# Side-chain swaps in a minibinder against thiamine pyrophosphokinase

The target is thiamine pyrophosphokinase from Sphingobacterium.

Target sequence: MSSHHIVRERQEPALLITDIYSIDKELVGQLLEWSPTIVTDVNSYEAVTSQAYKVDIIFTPGLMDFPQEHVKAVIYEKNFIASALSYLIEEGYKAVNILGSGFDQTVLEYFAPMIDIVWLHHETRTIFVQSGFEKWMPAGDELFIGSVLNDLETSGLQAIGENHFRTIQDGFFRLEFSSPKYCLLTEKL

Starting binder: MTKREKKVREVLDKGERFANWYLEEVNGGKPLTREEVIFLIRVYALAEGYSPELIQEVVELYEKLNQ

Predicted starting complex, target first:
Amino acid sequence: MSSHHIVRERQEPALLITDIYSIDKELVGQLLEWSPTIVTDVNSYEAVTSQAYKVDIIFTPGLMDFPQEHVKAVIYEKNFIASALSYLIEEGYKAVNILGSGFDQTVLEYFAPMIDIVWLHHETRTIFVQSGFEKWMPAGDELFIGSVLNDLETSGLQAIGENHFRTIQDGFFRLEFSSPKYCLLTEKL
Amino acid sequence: MTKREKKVREVLDKGERFANWYLEEVNGGKPLTREEVIFLIRVYALAEGYSPELIQEVVELYEKLNQ
Repeated sequence: MSSHHIVRERQEPALLITDIYSIDKELVGQLLEWSPTIVTDVNSYEAVTSQAYKVDIIFTPGLMDFPQEHVKAVIYEKNFIASALSYLIEEGYKAVNILGSGFDQTVLEYFAPMIDIVWLHHETRTIFVQSGFEKWMPAGDELFIGSVLNDLETSGLQAIGENHFRTIQDGFFRLEFSSPKYCLLTEKL
Repeated sequence: MTKREKKVREVLDKGERFANWYLEEVNGGKPLTREEVIFLIRVYALAEGYSPELIQEVVELYEKLNQ
């Protein structure tokens, strides 16, 4: 048995930041209590370090002035978010929390089968789920479905608007749909 | 009360509701021990993605309130 596969196992989600101000500071603090690997693009680096957070990895389109030798620079050619996600998958991360927006969210849909994604922006949390998804929630919590679903059936949910649901009781709700393969499911933070 | 303290109380409330749901739906209405309730609160909070530090604060609040 090779000992090399043990060294690359990652247990904690990475934190990929494109806009550190997109959710409340208290919630950002909670993410950081996991001691995640912190990844930024060049545009977010200064904002993150100004909050006194140590960035581990910076994605840059080319040569730049790097203030710290601790920071690993990864050069990418085009799509930052796709490059960052590919890198994390190759490094053995099983999950990532993405903080911010400013990218094509369909890229996240392409990567959802390969890494667990929690997308945090505008005071919401979005996950990518397949048909048959169940989650325990207290009664009265709200959910948004950000996908156009075929043959949608729910249990434990009450429709309260377009793509907007509320949980009926303390317990599991369930989603069933025939397509697409992954659905964006959003909760308020 | 701080935002952190409000969050801890909110998570405890939801965790206790999860434990009560488990009591009724899984445990057949049979009482849960103190340790079983704490375990279920941790299960809830971990599944929601809360940090180890926040979860510990939630458990400590539960223990304080349920001496």

All structures and binding effects described here are inferred by computation, and none is measured.

## 1. E48L

The starting binder is the first reference, and the model cannot place it reliably on the target. The first swap puts leucine at E48 in its second helix, a glutamate with no assignable partner.

Predicted affinity is essentially unchanged, and E48 stays. The candidate also lacks a defined binding mode, so it says little about this position.

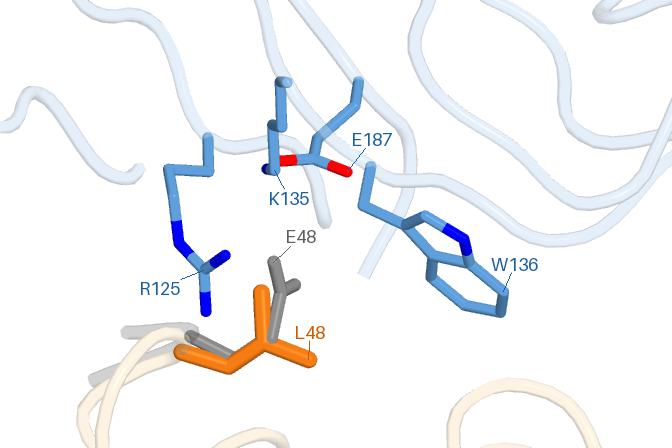
E48L near target R125, K135, W136 and E187, with the old side chain gray, the new one orange and target residues blue. Each close-up shows one of several predicted models, with close polar atoms joined by dashes; the text counts only contacts that most of the models share.

## 2. R17K+Y44W

Binder R17 in helix 1 becomes lysine, and Y44 in helix 2 becomes tryptophan. Neither has established contacts.

The calculation disfavors the pair, which is dropped. Charge and aromatic character are conserved, and with placement still uncertain, no contact explains the loss.

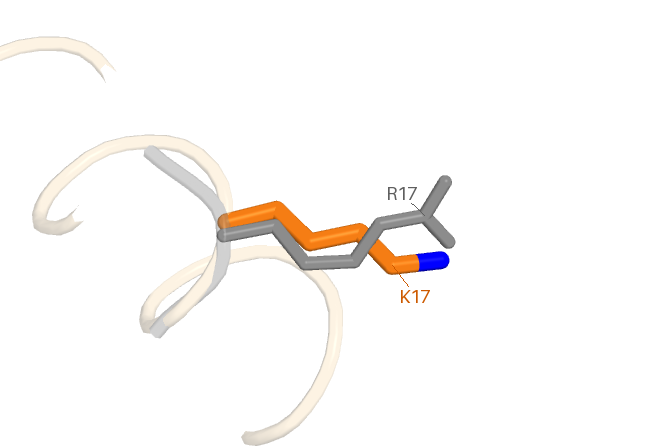
R17K, with the old binder overlaid on the new pose and no target residue close enough to draw.

## 3. P52S

Serine replaces binder P52, a rigid residue at the start of helix 3 whose partners are unknown.

This candidate is predicted to bind more weakly, so proline remains. Docking is still unresolved. Serine may loosen the start of the helix, though that is conjecture.

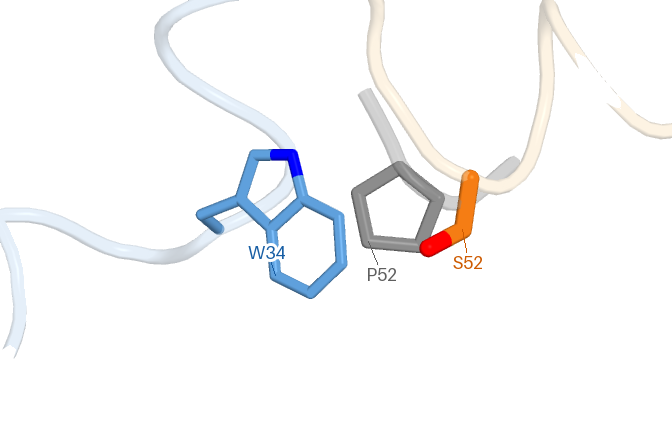
P52S beside target W34.

## 4. F18N

Binder F18 in helix 1, likewise without assignable contacts, changes to the small, polar asparagine.

Predicted affinity is lower, and the reference stands. No reliable complex emerges, so the loss of hydrophobic surface is only a possible cause.

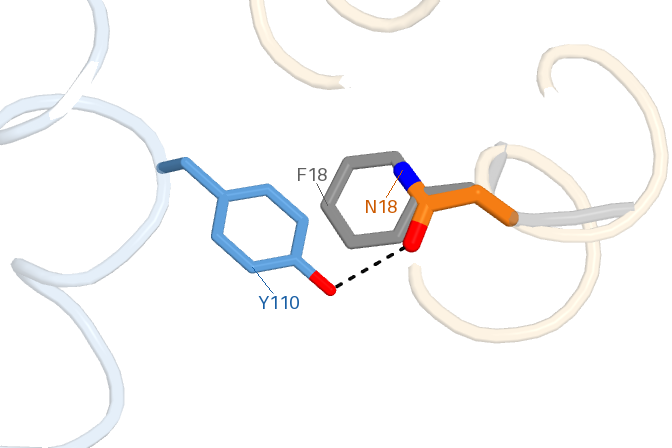
F18N near target Y110, with the old binder overlaid on the new pose.

## 5. K7H+S51L

Histidine replaces binder K7 in helix 1, and leucine replaces S51 in the loop between helices 2 and 3. Neither original residue has a defined partner.

The calculation favors this candidate, which becomes the reference. The binder now has a credible placement, with L51 against target Q30 and H7 making no consistent contact. The added loop packing may help, but the two swaps are not separated.

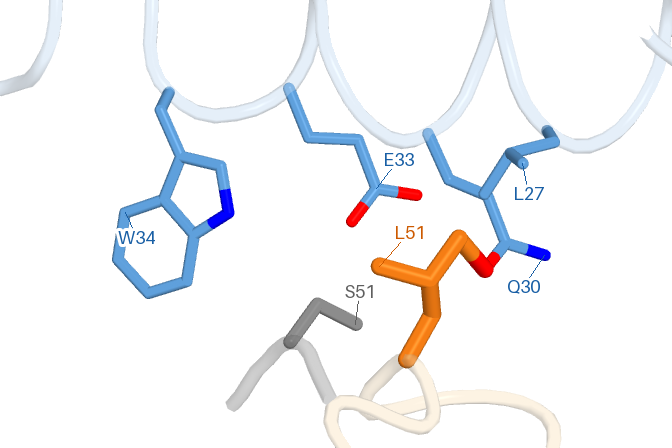
S51L among target L27, Q30, E33 and W34.

## 6. E53R

Binder E53 in helix 3 lies close to another negative charge, target E33. Arginine reverses the charge on the binder's side.

Predicted affinity is higher, and the swap is carried forward. R53 rests against target E33 and forms a salt bridge with it. Turning repulsion into attraction probably accounts for the gain.

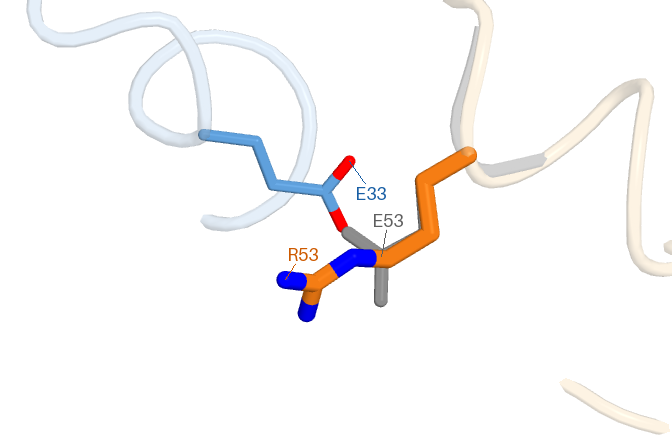
E53R beside target E33, with the old binder overlaid on the new pose.

## 7. R4G+Y44R

Binder R4, which lies against target E26 and Q30 and pairs with E33, becomes glycine. Binder Y44, which leans on target W136, becomes arginine.

The candidate is predicted to bind more weakly and is set aside. Its placement becomes uncertain. Losing either the salt bridge or the aromatic contact could be responsible, and glycine may also destabilize helix 1.

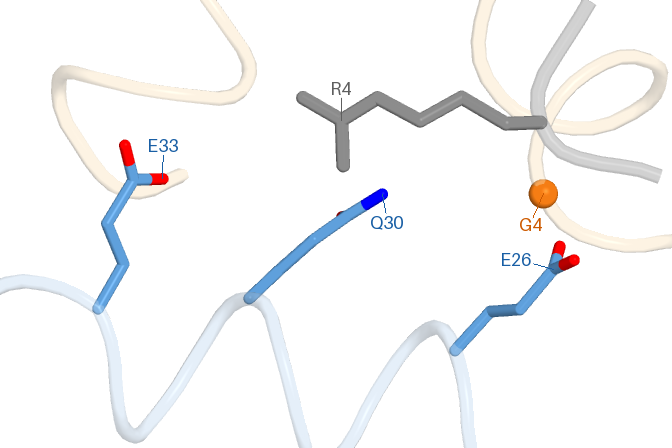
R4G with target E26, Q30 and E33.

## 8. F18I+E48L

Isoleucine replaces binder F18, which touches target W136. Leucine replaces binder E48, which forms a salt bridge with target K135 while sitting near the like-charged E187.

Predicted affinity is much lower, and neither swap is kept. The model no longer settles on a complex, plausibly because an aromatic contact and a charge pair go together. E48L is neutral in candidate 1, but there it has no defined interface to disrupt.

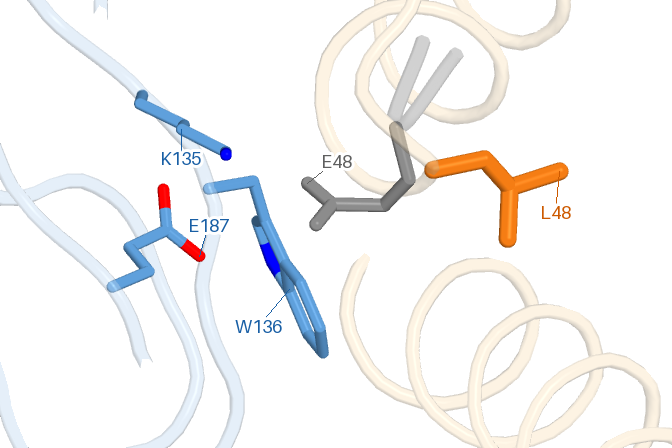
E48L with target K135, W136 and E187.

## 9. W21V

Binder W21 in helix 1 spreads its indole ring over target W136, G171 and F172. This candidate has valine instead.

The calculation strongly disfavors it, and W21 stays. This swap alone leaves the binder without a reliable placement. Valine is hydrophobic but probably too short to cover the patch.

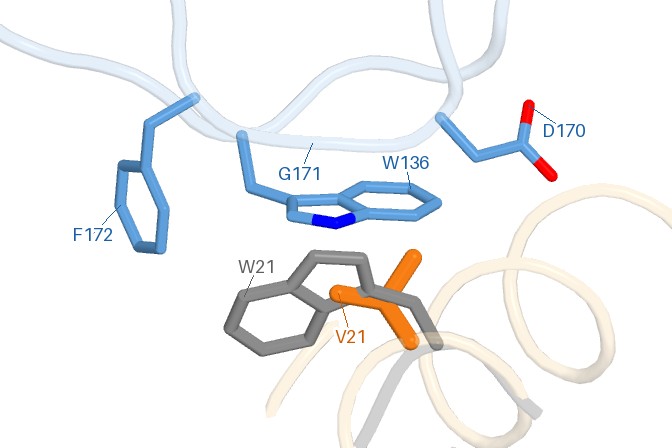
W21V overlaid on the earlier design's pose, with target W136, D170, G171 and F172.

## 10. K3H+F18M

Binder K3, salt-bridged to target D24, becomes histidine, while binder F18, against target W136, becomes methionine.

Weaker binding is predicted, so the reference holds. M18 still reaches W136, but H3 only grazes target D24 and E26. A mostly neutral histidine likely pairs poorly with these acids, although losing the phenyl ring may also contribute.

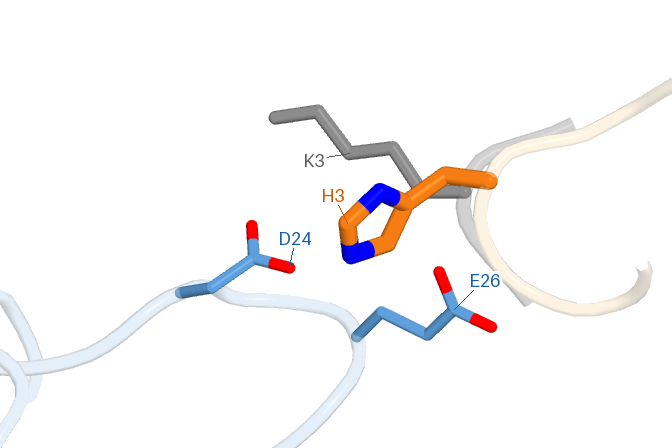
K3H near target D24 and E26.

## 11. L51G

Binder loop residue L51 sits against target Q30, L31 and W34. Glycine removes its side chain entirely.

Predicted affinity is much higher, making this the reference. G51 forms a backbone hydrogen bond to target Q30. Nearby, binder L46 gains packing against target W34, binder Y50 gains a backbone hydrogen bond to W34, and binder P52 meets target E33. The salt bridge from binder R53 to E33 is lost. Glycine's small size and flexibility seem to let the loop settle closer, outweighing that loss.

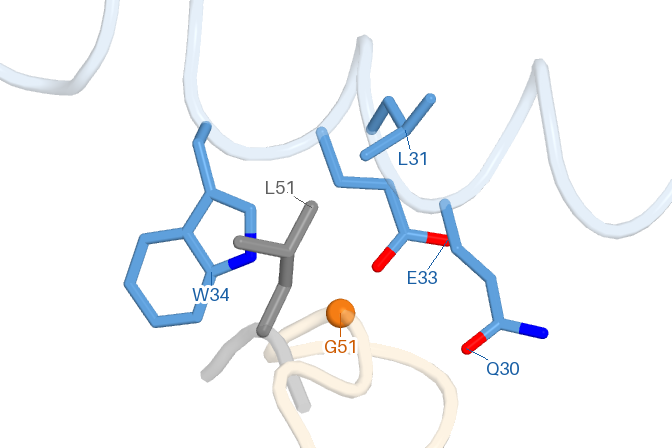
L51G with target Q30, L31, E33 and W34.

## 12. P52R

Binder P52 now contacts target E33 and W34, and arginine takes its place.

The candidate is predicted to bind more tightly and takes over as the reference. R52 keeps the W34 packing and adds a backbone hydrogen bond to E33. Proline lacks a backbone NH, so supplying one may help, as may positive charge near E33. Serine also has an NH, but candidate 3 lacks both the long side chain and the remodeled loop.

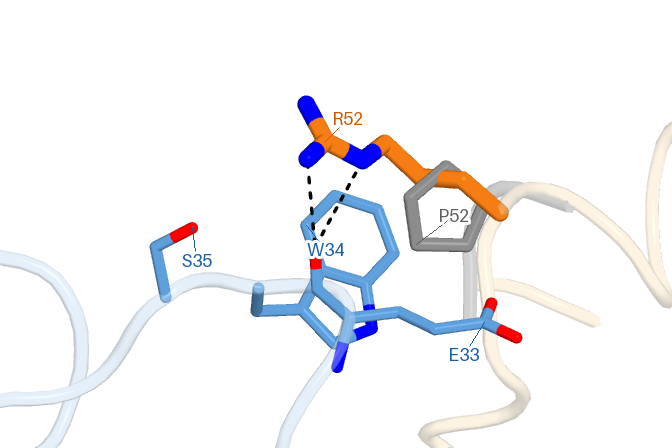
P52R beside target E33, W34 and S35.

## 13. K3R+W21G

Arginine replaces binder K3, the partner of target D24. Glycine replaces binder W21, which covers target W136, G171 and F172.

Predicted affinity falls sharply, and the pair is discarded. Neither new residue holds a consistent contact. Binder R17 shifts onto target W136 and gives up its hydrogen bond to the backbone of target A139. Given candidate 9, the missing indole is the likelier cause, though K3R is not tested alone.

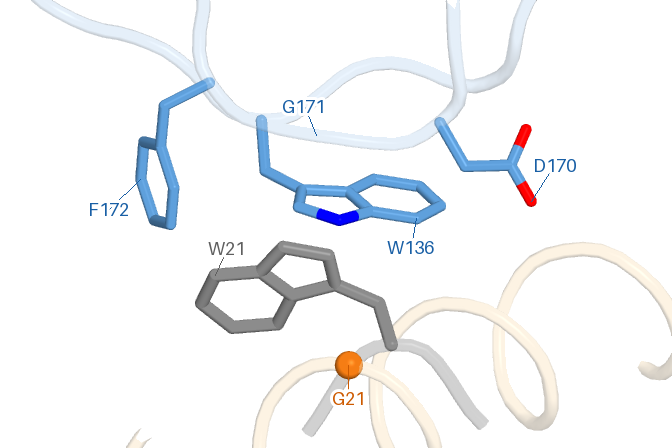
W21G with target W136, D170, G171 and F172.

## 14. R52W

Binder R52, with its backbone bond to target E33 and its packing against W34, changes to tryptophan.

The calculation shows no clear preference, so R52 is retained. W52 keeps both interactions, and it also packs against E33 and hydrogen-bonds to that residue's backbone. These additions bring no net predicted gain, and a positive charge appears dispensable here.

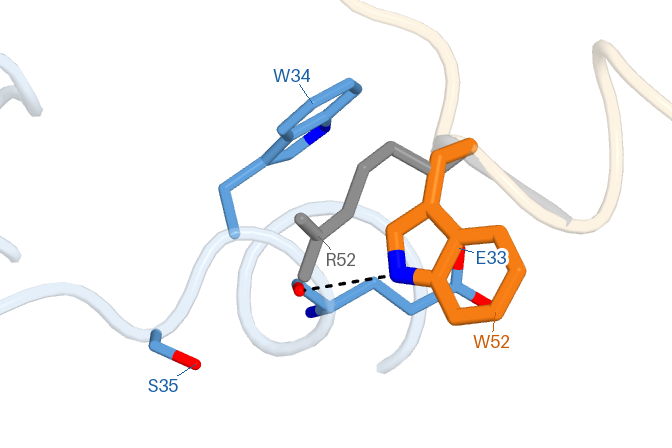
R52W beside target E33, W34 and S35.

## 15. E48Q

Binder E48 forms salt bridges with target R125 and K135 and a backbone hydrogen bond to R125, with target E187 nearby. Glutamine keeps its shape without the charge.

The swap is disfavored by the calculation and is not kept. Q48 merely brushes K135, and a hydrogen bond between binder H7 and target Q30 also disappears. Attraction to the basic residues apparently outweighs repulsion from E187.

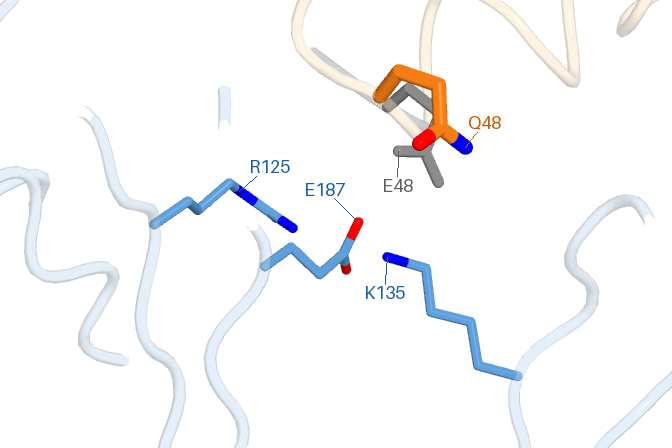
E48Q with target R125, K135 and E187.

## 16. R52E+R53Q

Binder R52 and R53 both make backbone hydrogen bonds to target E33, and R52 also lies against W34. They become glutamate and glutamine, respectively.

Much weaker binding is predicted, and both arginines stay. The candidate has no dependable placement. Its helix 3 now likely repels target E33, consistent with candidate 6, but the contribution of each swap is unresolved.

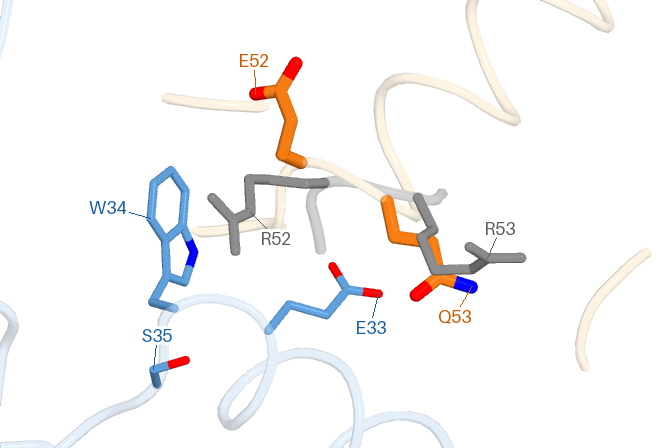
R52E+R53Q near target E33, W34 and S35.

## The resulting design

Candidate 12 is the best overall. It carries K7H+S51G+P52R+E53R relative to the start, with much higher predicted affinity and a confidently modelled interface.

Final binder: MTKREKHVREVLDKGERFANWYLEEVNGGKPLTREEVIFLIRVYALAEGYGRRLIQEVVELYEKLNQ

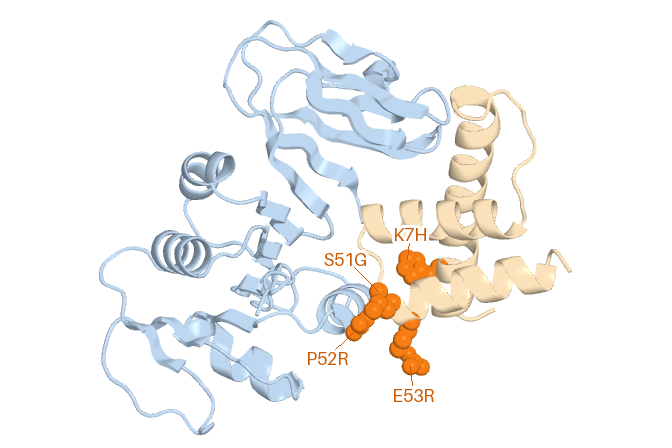
The final complex, with the target pale blue, the binder pale orange and side chains that differ from the start as orange spheres.

## What this target wants from a binder

The predictions favor aromatic side chains around target W136, supplied by binder F18, W21 and Y44. The case is clearest for W21, which also covers target G171 and F172. Both candidates that shrink it lose much of their predicted affinity.

They also favor complementary charges, notably an acid at binder position 48 facing target R125 and K135. Along helix 1, binder K3, R4, K14 and R17 pair with target D24, E26, D141 and D170, respectively, although no single swap isolates their value.

Around target Q30, E33 and W34, the calculation prefers a close backbone approach, with glycine at binder position 51, arginine or tryptophan at 52, and arginine over glutamate at 53. The predictions argue against a bulky residue at 51, a small one at 21, a neutral one at 48, and acidic side chains facing target E33.